Single and paired edits to a minibinder against a DUF5050 domain-containing protein

The target was a DUF5050 domain-containing protein from Lachnoclostridium phytofermentans.

Target sequence: MIATDLPLTEEYGYLIRYFIYKDKILYIDEKDNNKIYIMNNDGTEKKELIDINVESMLISEDGTIYTVSRTFEEGMIIQTFNMDGEQLKTILSGRRYNYQLLGLVDDYIYYYDDQGEGNGETGRIKIDGTGNEILGIKLEE

Starting binder sequence: RRLSRALRLGIAIVALMAEGKGKPSPEEIAKKFKSNGYPDEYIAELLKAAENLSDEEFEELKEFLSR

Structure prediction before any mutation:
Amino acid sequence: MIATDLPLTEEYGYLIRYFIYKDKILYIDEKDNNKIYIMNNDGTEKKELIDINVESMLISEDGTIYTVSRTFEEGMIIQTFNMDGEQLKTILSGRRYNYQLLGLVDDYIYYYDDQGEGNGETGRIKIDGTGNEILGIKLEE
Amino acid sequence: RRLSRALRLGIAIVALMAEGKGKPSPEEIAKKFKSNGYPDEYIAELLKAAENLSDEEFEELKEFLSR
């Protein structure tokens, strides 16, 4: 049974604002400063898990939570947490305005670096923080 | 900006479903992403993106990501 009261915002359209992991749902609660909450699939036992302002997330098969968040000092940041809400590592931080998580496959995080003005680029980085590369795929204009 | 969005979301599809064949069917895409925990709303956007990419563009993305 999938809960029906997920706090999604329609403004974010294609951003990943919740993710299903086994018998749990992790979601970003817009009404509580975009913190990540965790609950059972039936909507019971909701609790705060990660107290940062999160824009999007992915969860790997091993239970590592990959988040995109924003700070004034570091800009957009990709970092990881475990299922107990403990921060594990920072994978990527940058001066650009938005990173959009596209997907997590094997050891790679695929992302879009939205630089505004039609100058966005798609990239990937390994989960250990190495191998960051812009894929060089030209967008049609 | 719909084509630009289709290209970036197409990369997600190719990355997760990088087999040596043509563009996967909508049913294959939905099943794969759903089983990996992705939200239904994101999957709907992926399906729109797949519809807006030609088989040739999809193969181009596969080649690009296989490097």
């Amino acid at each position: 049974m999938i809960a029906t009261d997920l706090p999604l915002t329609e403004e974010y359209g294609y951003l990943i604002r919740y993710f299903i992991y086994k018998d749990k749902i992790l979601y970003i609660d817009e009404k509580d400063n975009n913190k990540i909450y965790i609950m059972n699939n039936d909507g019971t036992e909701k609790k705060e898990l990660i107290d940062i302002n999160v824009e999007s997330m992915l969860i790997s098969e091993d239970g590592t939570i990959y988040t995109v968040s924003r700070t004034f000092e570091e800009g957009m940041i990709i970092q990881t947490f475990n299922m107990d809400g403990e921060q594990l590592k920072t994978i990527l931080s940058g001066r650009r305005y938005n990173y959009q998580l596209l997907g997590l496959v094997d050891d790679y995080i695929y992302y879009y670096d939205d630089q505004g003005e039609g100058n966005g680029e798609t990239g990937r980085i390994k989960i250990d923080g190495t191998g960051n590369e812009i894929l060089g795929i030209k967008l049609e204009e | 900006r719909r084509l630009s969005r289709a290209l970036r979301l197409g990369i997600a599809i190719v990355a997760l479903m990088a087999e040596g064949k043509g563009k996967p069917s909508p049913e294959e895409i939905a099943k794969k992403f759903k089983s990996n925990g992705y939200p239904d709303e994101y999957i709907a956007e992926l399906l729109k993106a797949a519809e807006n990419l030609s088989d040739e563009e999809f193969e181009e993305l596969k080649e690009f990501l296989s490097r």

All structures and binding outcomes described here were computed predictions, and none was measured experimentally.

The first candidate, Y38K+E45M, replaced the binder's loop residue Tyr38, which lay against the target's Ile16, Phe19, Leu58 and Gly103 and hydrogen-bonded to its Leu104 backbone, and the binder's Glu45, which met target Tyr14. Predicted affinity fell sharply. The binder could not be placed reliably; a charge in this largely nonpolar site may have been responsible.

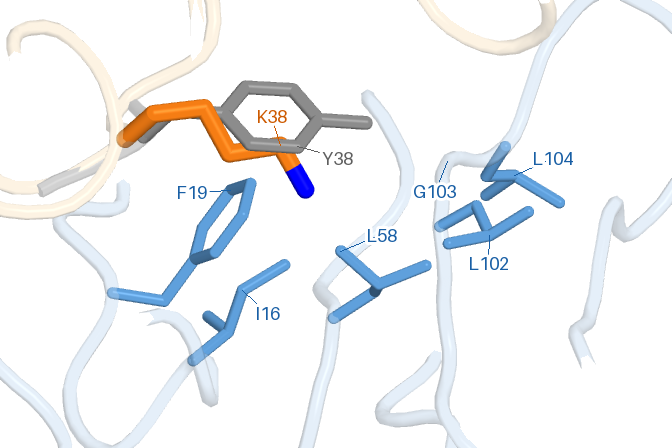
Y38K overlaid on the earlier pose near target Ile16, Phe19 and Leu58, with the old side chain gray, the new orange and target residues blue. Only one of the repeated predictions is pictured each time, with dashes for its possible hydrogen bonds; the discussion ignores those that don't recur across predictions.

A18L+Y42F changed a loop alanine without steady contacts and a third-helix tyrosine that touched target Tyr14, Ile16 and Leu102, hydrogen-bonding to the last one's backbone. The predicted effect was negative. In a different pose, Leu18 reached target Val105 and Phe42 retained only Ile16, leaving the cause uncertain.

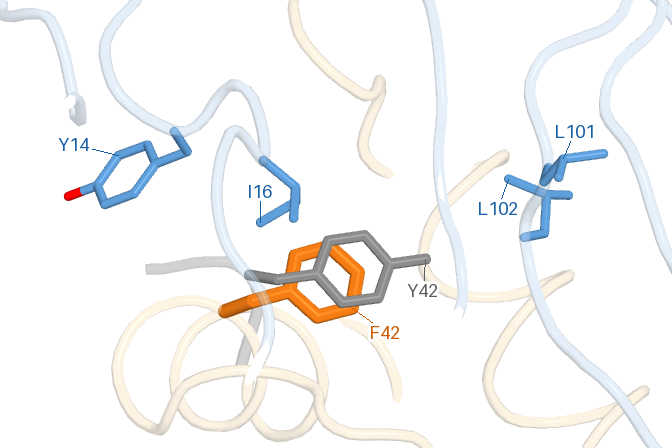
Y42F with target Tyr14, Ile16 and Leu102.

In R8K+F64K, the first-helix arginine had hydrogen-bonded to target Tyr14 and Gln100 and rested on Leu102 and Tyr112, while the fourth-helix phenylalanine had covered target Leu135, Gly136 and Ile137. Predicted affinity was essentially unchanged, and the starting design remained the running best. Lys8 preserved all but the Tyr14 bond. Lys64 kept Ile137 and bonded to the target's Lys138 backbone, perhaps offsetting the lost ring.

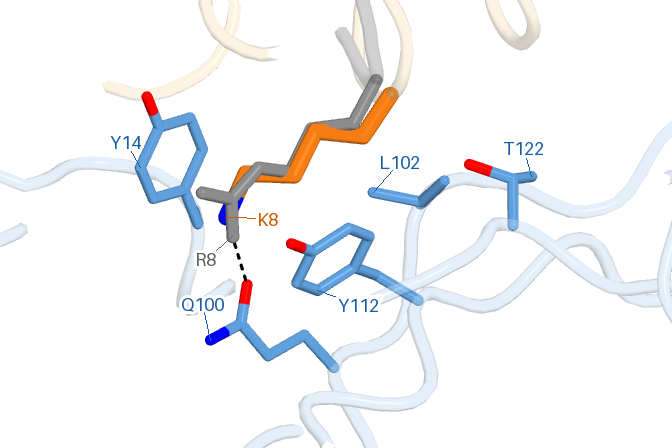
R8K with target Tyr14, Gln100, Leu102 and Tyr112.

R5L+P39I altered a first-helix arginine lying against target Tyr14 and a loop proline touching target Ile16 and Tyr18. Predicted affinity decreased. The binder shifted, Leu5 found no steady partner, and Ile39 met target Tyr18, Phe19 and Ile20. Losing proline's rigidity may have unsettled the loop, since neighboring Tyr38 left target Phe19.

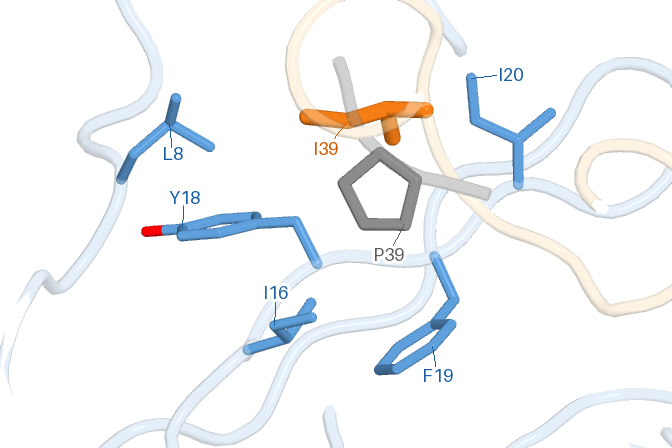
P39I with target Ile16, Tyr18, Phe19 and Ile20.

Y42A+L65V removed the ring that met target Tyr14, Ile16 and Leu102, and shortened a fourth-helix leucine touching target Tyr110. The calculation was indifferent to the pair, which was not retained. The binder sat differently, with Ala42 on target Ile16 and Val65 grazing Leu135, so the new pose may have compensated for the ring.

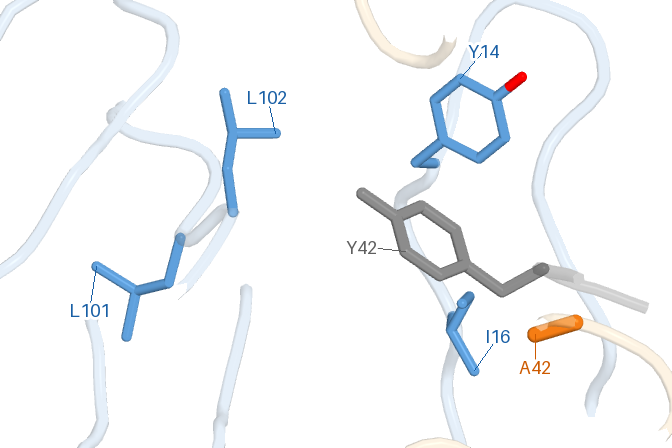
Y42A with target Tyr14, Ile16 and Leu102.

L3K replaced a first-helix leucine beside target Glu140. Predicted affinity rose, and this candidate became the running best. Lys3 only brushed target Glu141, so no specific contact explained the gain, although a positive charge plausibly suited the target's acidic tail.

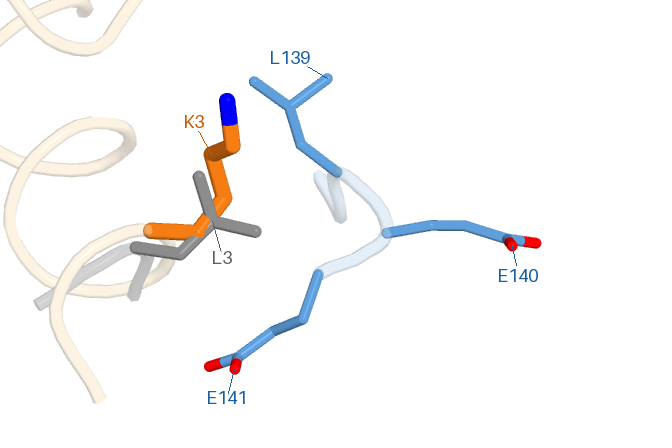
L3K with target Leu139, Glu140 and Glu141.

A15I enlarged a first-helix alanine that sat against target Val105 and Tyr110. The edit was strongly disfavored by the calculation. Ile15 kept only Tyr110, and the binder shifted, pulling Arg8 and Ala12 off target Leu102. There was probably too little room for a branched side chain.

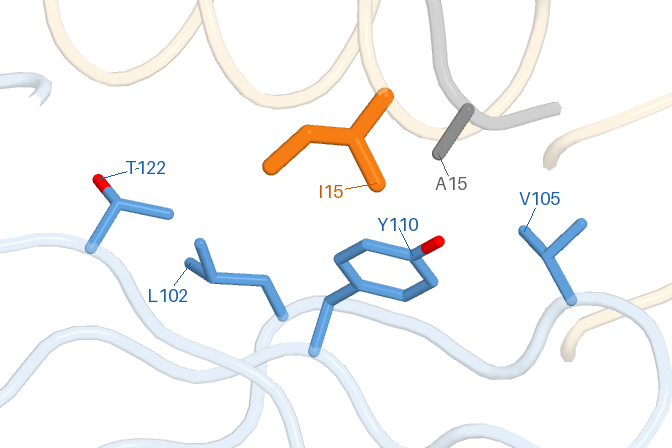
A15I with target Leu102, Val105 and Tyr110.

R5D+R8K exchanged two arginines that both engaged target Tyr14, with Arg8 also touching target Leu102 and Tyr112. The pair was predicted to weaken binding. In a shifted pose, neither new residue held a steady contact. Because Lys8 had been tolerated earlier, suspicion fell on the aspartate, which brought negative charge toward an acidic target.

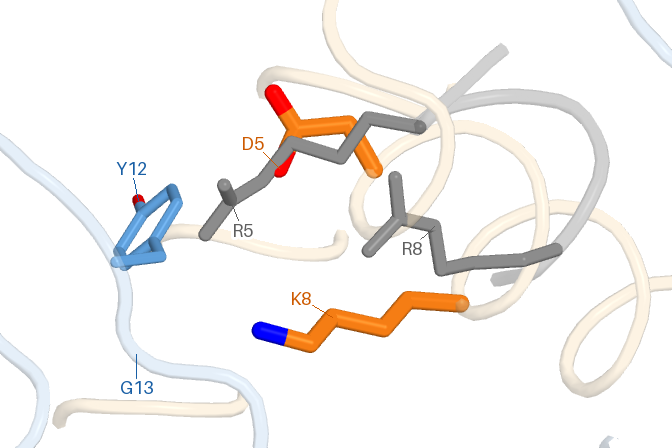
R8K and R5D with target Tyr12 and Gly13, the old binder overlaid on the new pose.

R8L+L16I removed the arginine's hydrogen bond to target Tyr14 and changed a first-helix leucine resting on target Val105. Predicted affinity decreased greatly. Leu8 touched target Tyr14, Tyr112 and Leu139, and Ile16 touched Gly103 and Val105, but the binder's Ala15 lost Val105 and its Tyr38 lost the Leu104 bond. Branching near the backbone at position 16 may have disturbed these contacts.

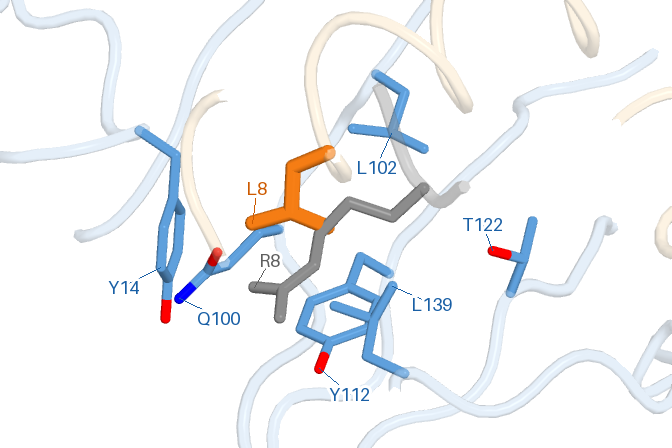
R8L with target Tyr14, Leu102, Tyr112 and Leu139.

R8E+L9E placed acids where Arg8 had engaged target Tyr14, Leu102 and Tyr112 and Leu9 had grazed Leu102. The predicted effect was strongly negative. No dependable binding geometry emerged, possibly because two carboxylates were poorly accommodated on this nonpolar patch.

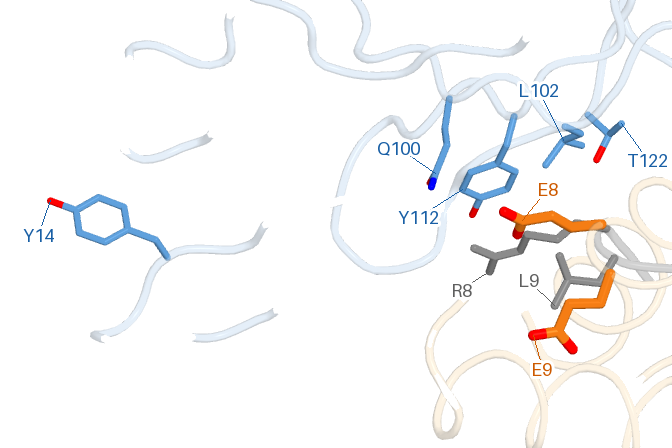
R8E and L9E with target Tyr14, Leu102 and Tyr112.

R8L+A12P replaced the same arginine and a first-helix alanine, both touching target Leu102. Predicted affinity held about level, and the running best stood. Leu8 lay against target Tyr14, Leu102 and Tyr112, and Pro12 kept Leu102, despite proline's tendency to strain helices. Nonpolar contact apparently could substitute for the arginine's hydrogen bond here.

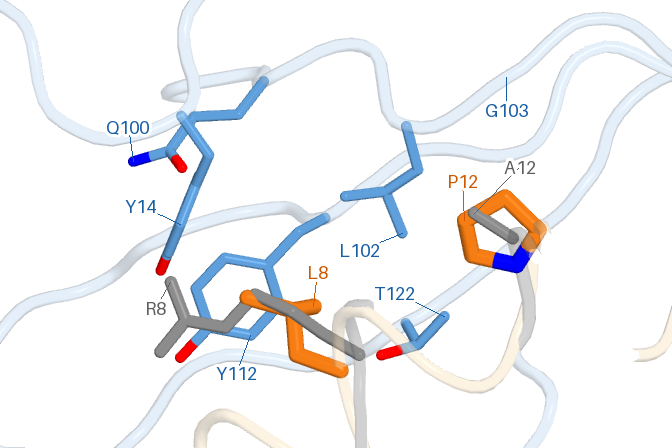
R8L and A12P with target Tyr14, Leu102 and Tyr112.

L61F introduced a ring where a fourth-helix leucine met target Ile137. Predicted affinity fell steeply. The model could not settle on a bound arrangement, suggesting that the ring crowded either the interface or the binder's own core.

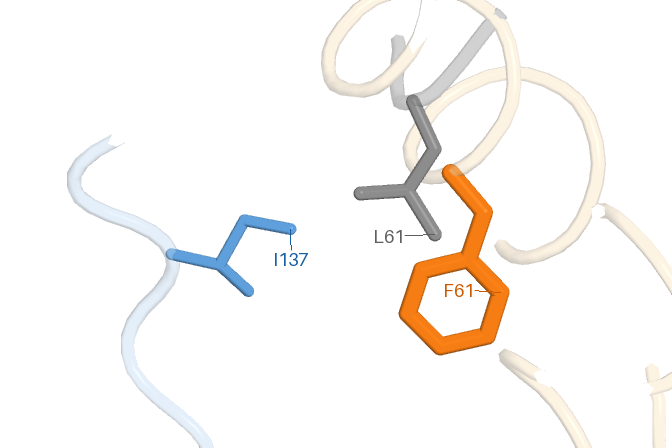
L61F with target Ile137.

Y38W+F64L enlarged the tyrosine in the site around target Ile16, Phe19 and Leu58 and reduced the phenylalanine covering target Leu135 to Ile137. The pair was predicted to weaken binding greatly. As the binder shifted, Trp38 retained only target Ile16 and Leu64 only Ile137. Tryptophan probably fitted the site poorly, and it lacked tyrosine's hydroxyl.

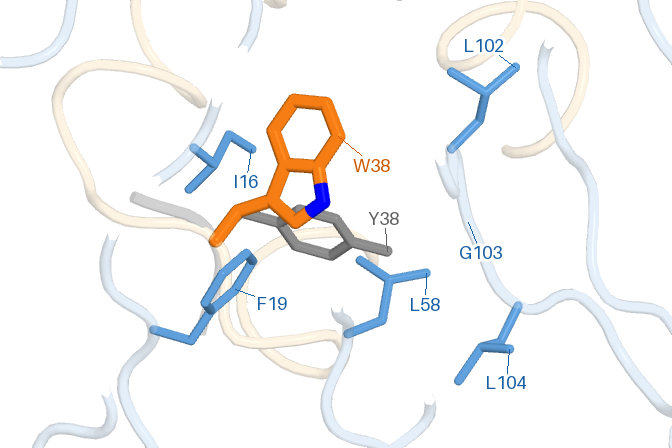
Y38W with target Ile16, Phe19, Leu58 and Leu104.

E45K+L65V reversed the charge of a third-helix glutamate lying against target Tyr14 and shortened the leucine that now touched target Leu135. Predicted affinity increased, making this the running best. Lys45 hydrogen-bonded to the backbone of target Thr9 and Gly13, while Val65 met Tyr110 and bonded through its backbone to Arg124. Either edit could have contributed; the lysine plausibly suited a loop bearing target Glu10 and Glu11.

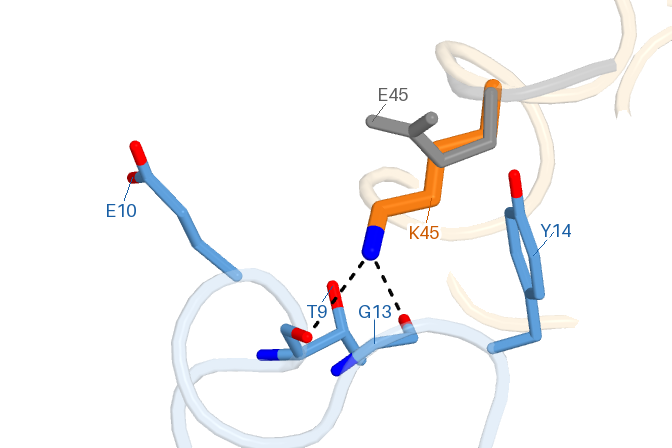
E45K with target Thr9, Glu10, Gly13 and Tyr14.

L16I+F64K changed the leucine on target Val105 and the phenylalanine over target Leu135 to Ile137. The calculation strongly disfavored it. The pose shifted, Ile16 held no steady contact, Lys64 kept only target Ile137, and the binder's Ala15 again left Val105. The earlier tolerance of Lys64 pointed toward the isoleucine.

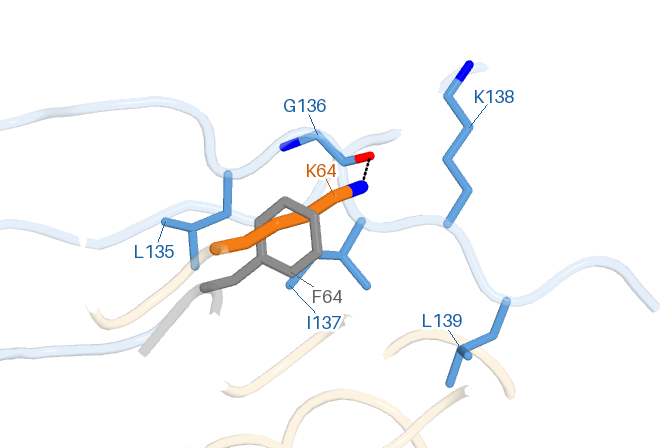
F64K with target Leu135, Gly136 and Ile137.

R1Y+K45N replaced the terminal arginine, which had no steady partner, and the lysine bonded to the backbone of target Thr9 and Gly13. The predicted effect was positive, and both edits entered the running best. Tyr1 lay against target Tyr12, and Asn45 bonded to the backbone of target Glu10 and Gly13. The aromatic contact may have helped, and position 45 seemed to need a hydrogen-bond donor more than a charge.

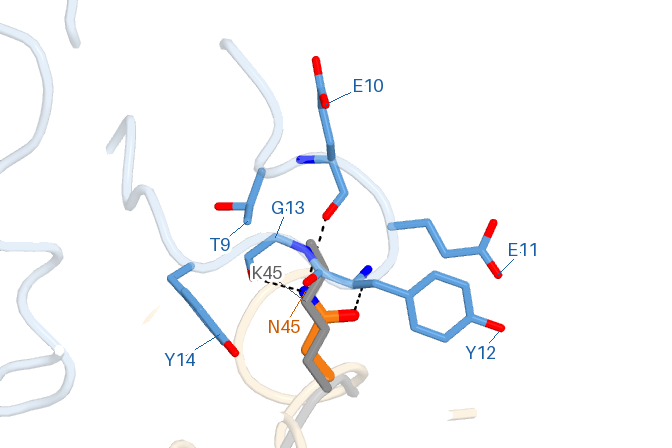
K45N with target Thr9, Glu10 and Gly13.

Y42R replaced the tyrosine that touched target Tyr14 and Ile16 and bonded to the Leu102 backbone. Predicted affinity dropped markedly. The binder adopted another pose, in which Arg42 kept only target Ile16. Since alanine had been tolerated alongside L65V, the long charged side chain was a likelier cause than loss of the ring alone.

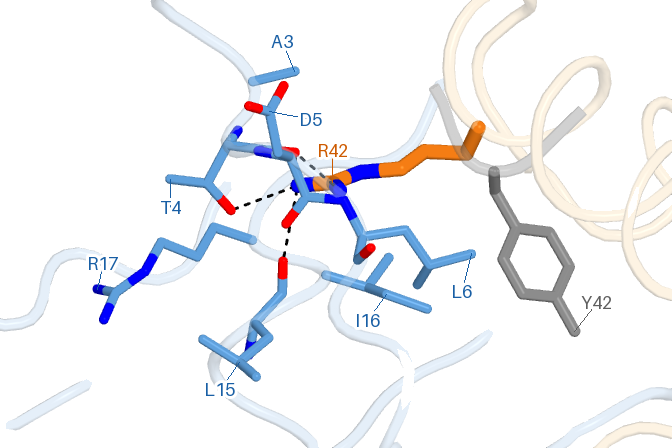
Y42R with target Leu15, Ile16 and Arg17.

A6R+R8K changed a first-helix alanine without steady contacts and the arginine now hydrogen-bonded to target Tyr14 and Tyr112. Predicted affinity fell substantially. Arg6 took up target Tyr14, Lys8 merely skimmed Leu139 and Glu140, and the binder's Ile11 lost Tyr110 and Leu135. The new arginine may have drawn the helix out of position.

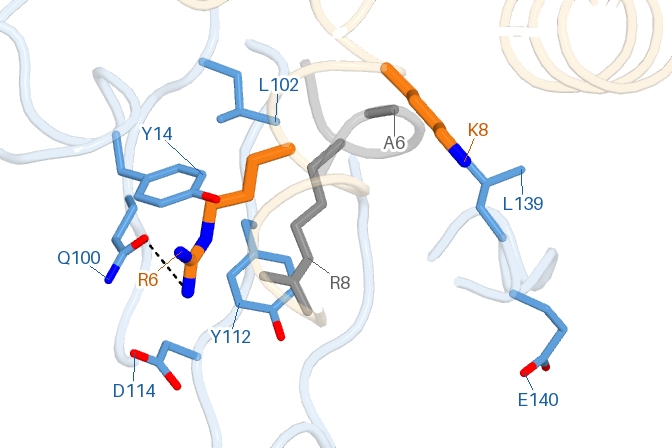
R8K and A6R with target Tyr14, Tyr112 and Leu139, the old binder overlaid on the new pose.

I11Q+L16I altered a first-helix isoleucine nestled among target Tyr110, Thr122, Leu135 and Ile137, together with the leucine on target Val105. The pair was heavily disfavored by the calculation. In a shifted pose, Gln11 only bonded to the target's Ile137 backbone, and Ile16 moved to Leu102 and Gly103. A polar amide probably suited that hydrophobic site poorly, although L16I confounded the comparison.

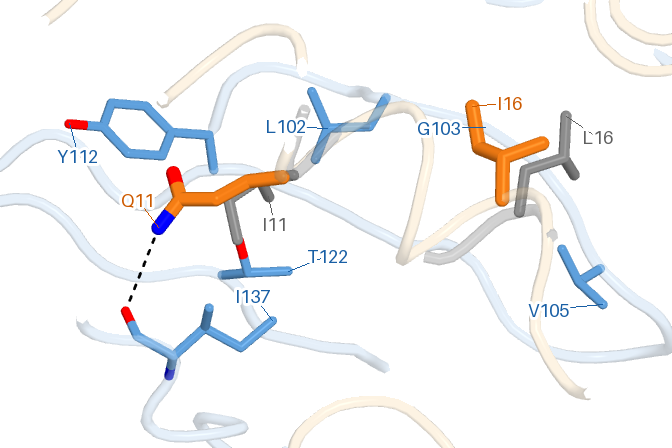
I11Q and L16I with target Val105, Thr122 and Ile137, the old binder overlaid on the new pose.

The best design overall therefore carried R1Y+L3K+E45N+L65V. Its predicted affinity was far higher than at the start, and its interface was modelled with confidence.

Final binder sequence: YRKSRALRLGIAIVALMAEGKGKPSPEEIAKKFKSNGYPDEYIANLLKAAENLSDEEFEELKEFVSR

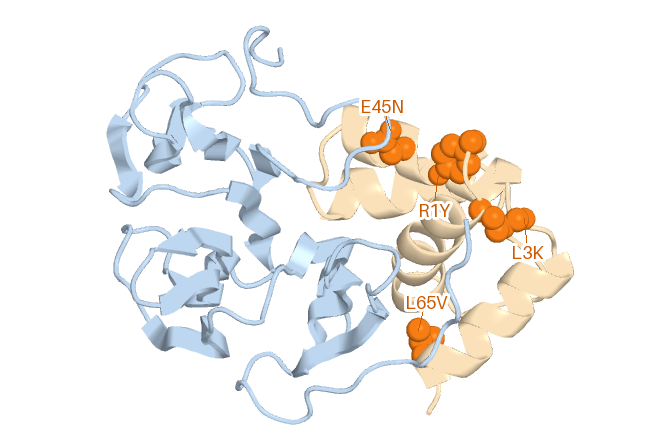
The final complex, with the target pale blue, the binder pale orange and side chains differing from the start as orange spheres.

The predictions favored preserving a mostly nonpolar core. On the binder, this meant Ile11 among target Tyr110, Thr122, Leu135 and Ile137, a small Ala15 beside Leu16 on target Val105, and an aliphatic Leu61 on target Ile137. The binder's Tyr38 and Tyr42 combined ring contacts around target Ile16 with hydrogen bonds to the target backbone. Binder positions 8 and 64 were more permissive, although no candidate replacing Arg8 or Phe64 improved predicted binding.

The predicted gains came at the edges, from a lysine at binder position 3 near the target's acidic tail and, within paired edits, an aromatic at 1, a hydrogen-bond donor at 45 and valine at 65. The calculation disfavored the bulkier A15I and L61F and the charged Y42R. It also argued against replacing the binder's Arg5 or Tyr38, acids at 8 and 9, glutamine at 11 and isoleucine at 16, although these were tested only in combination.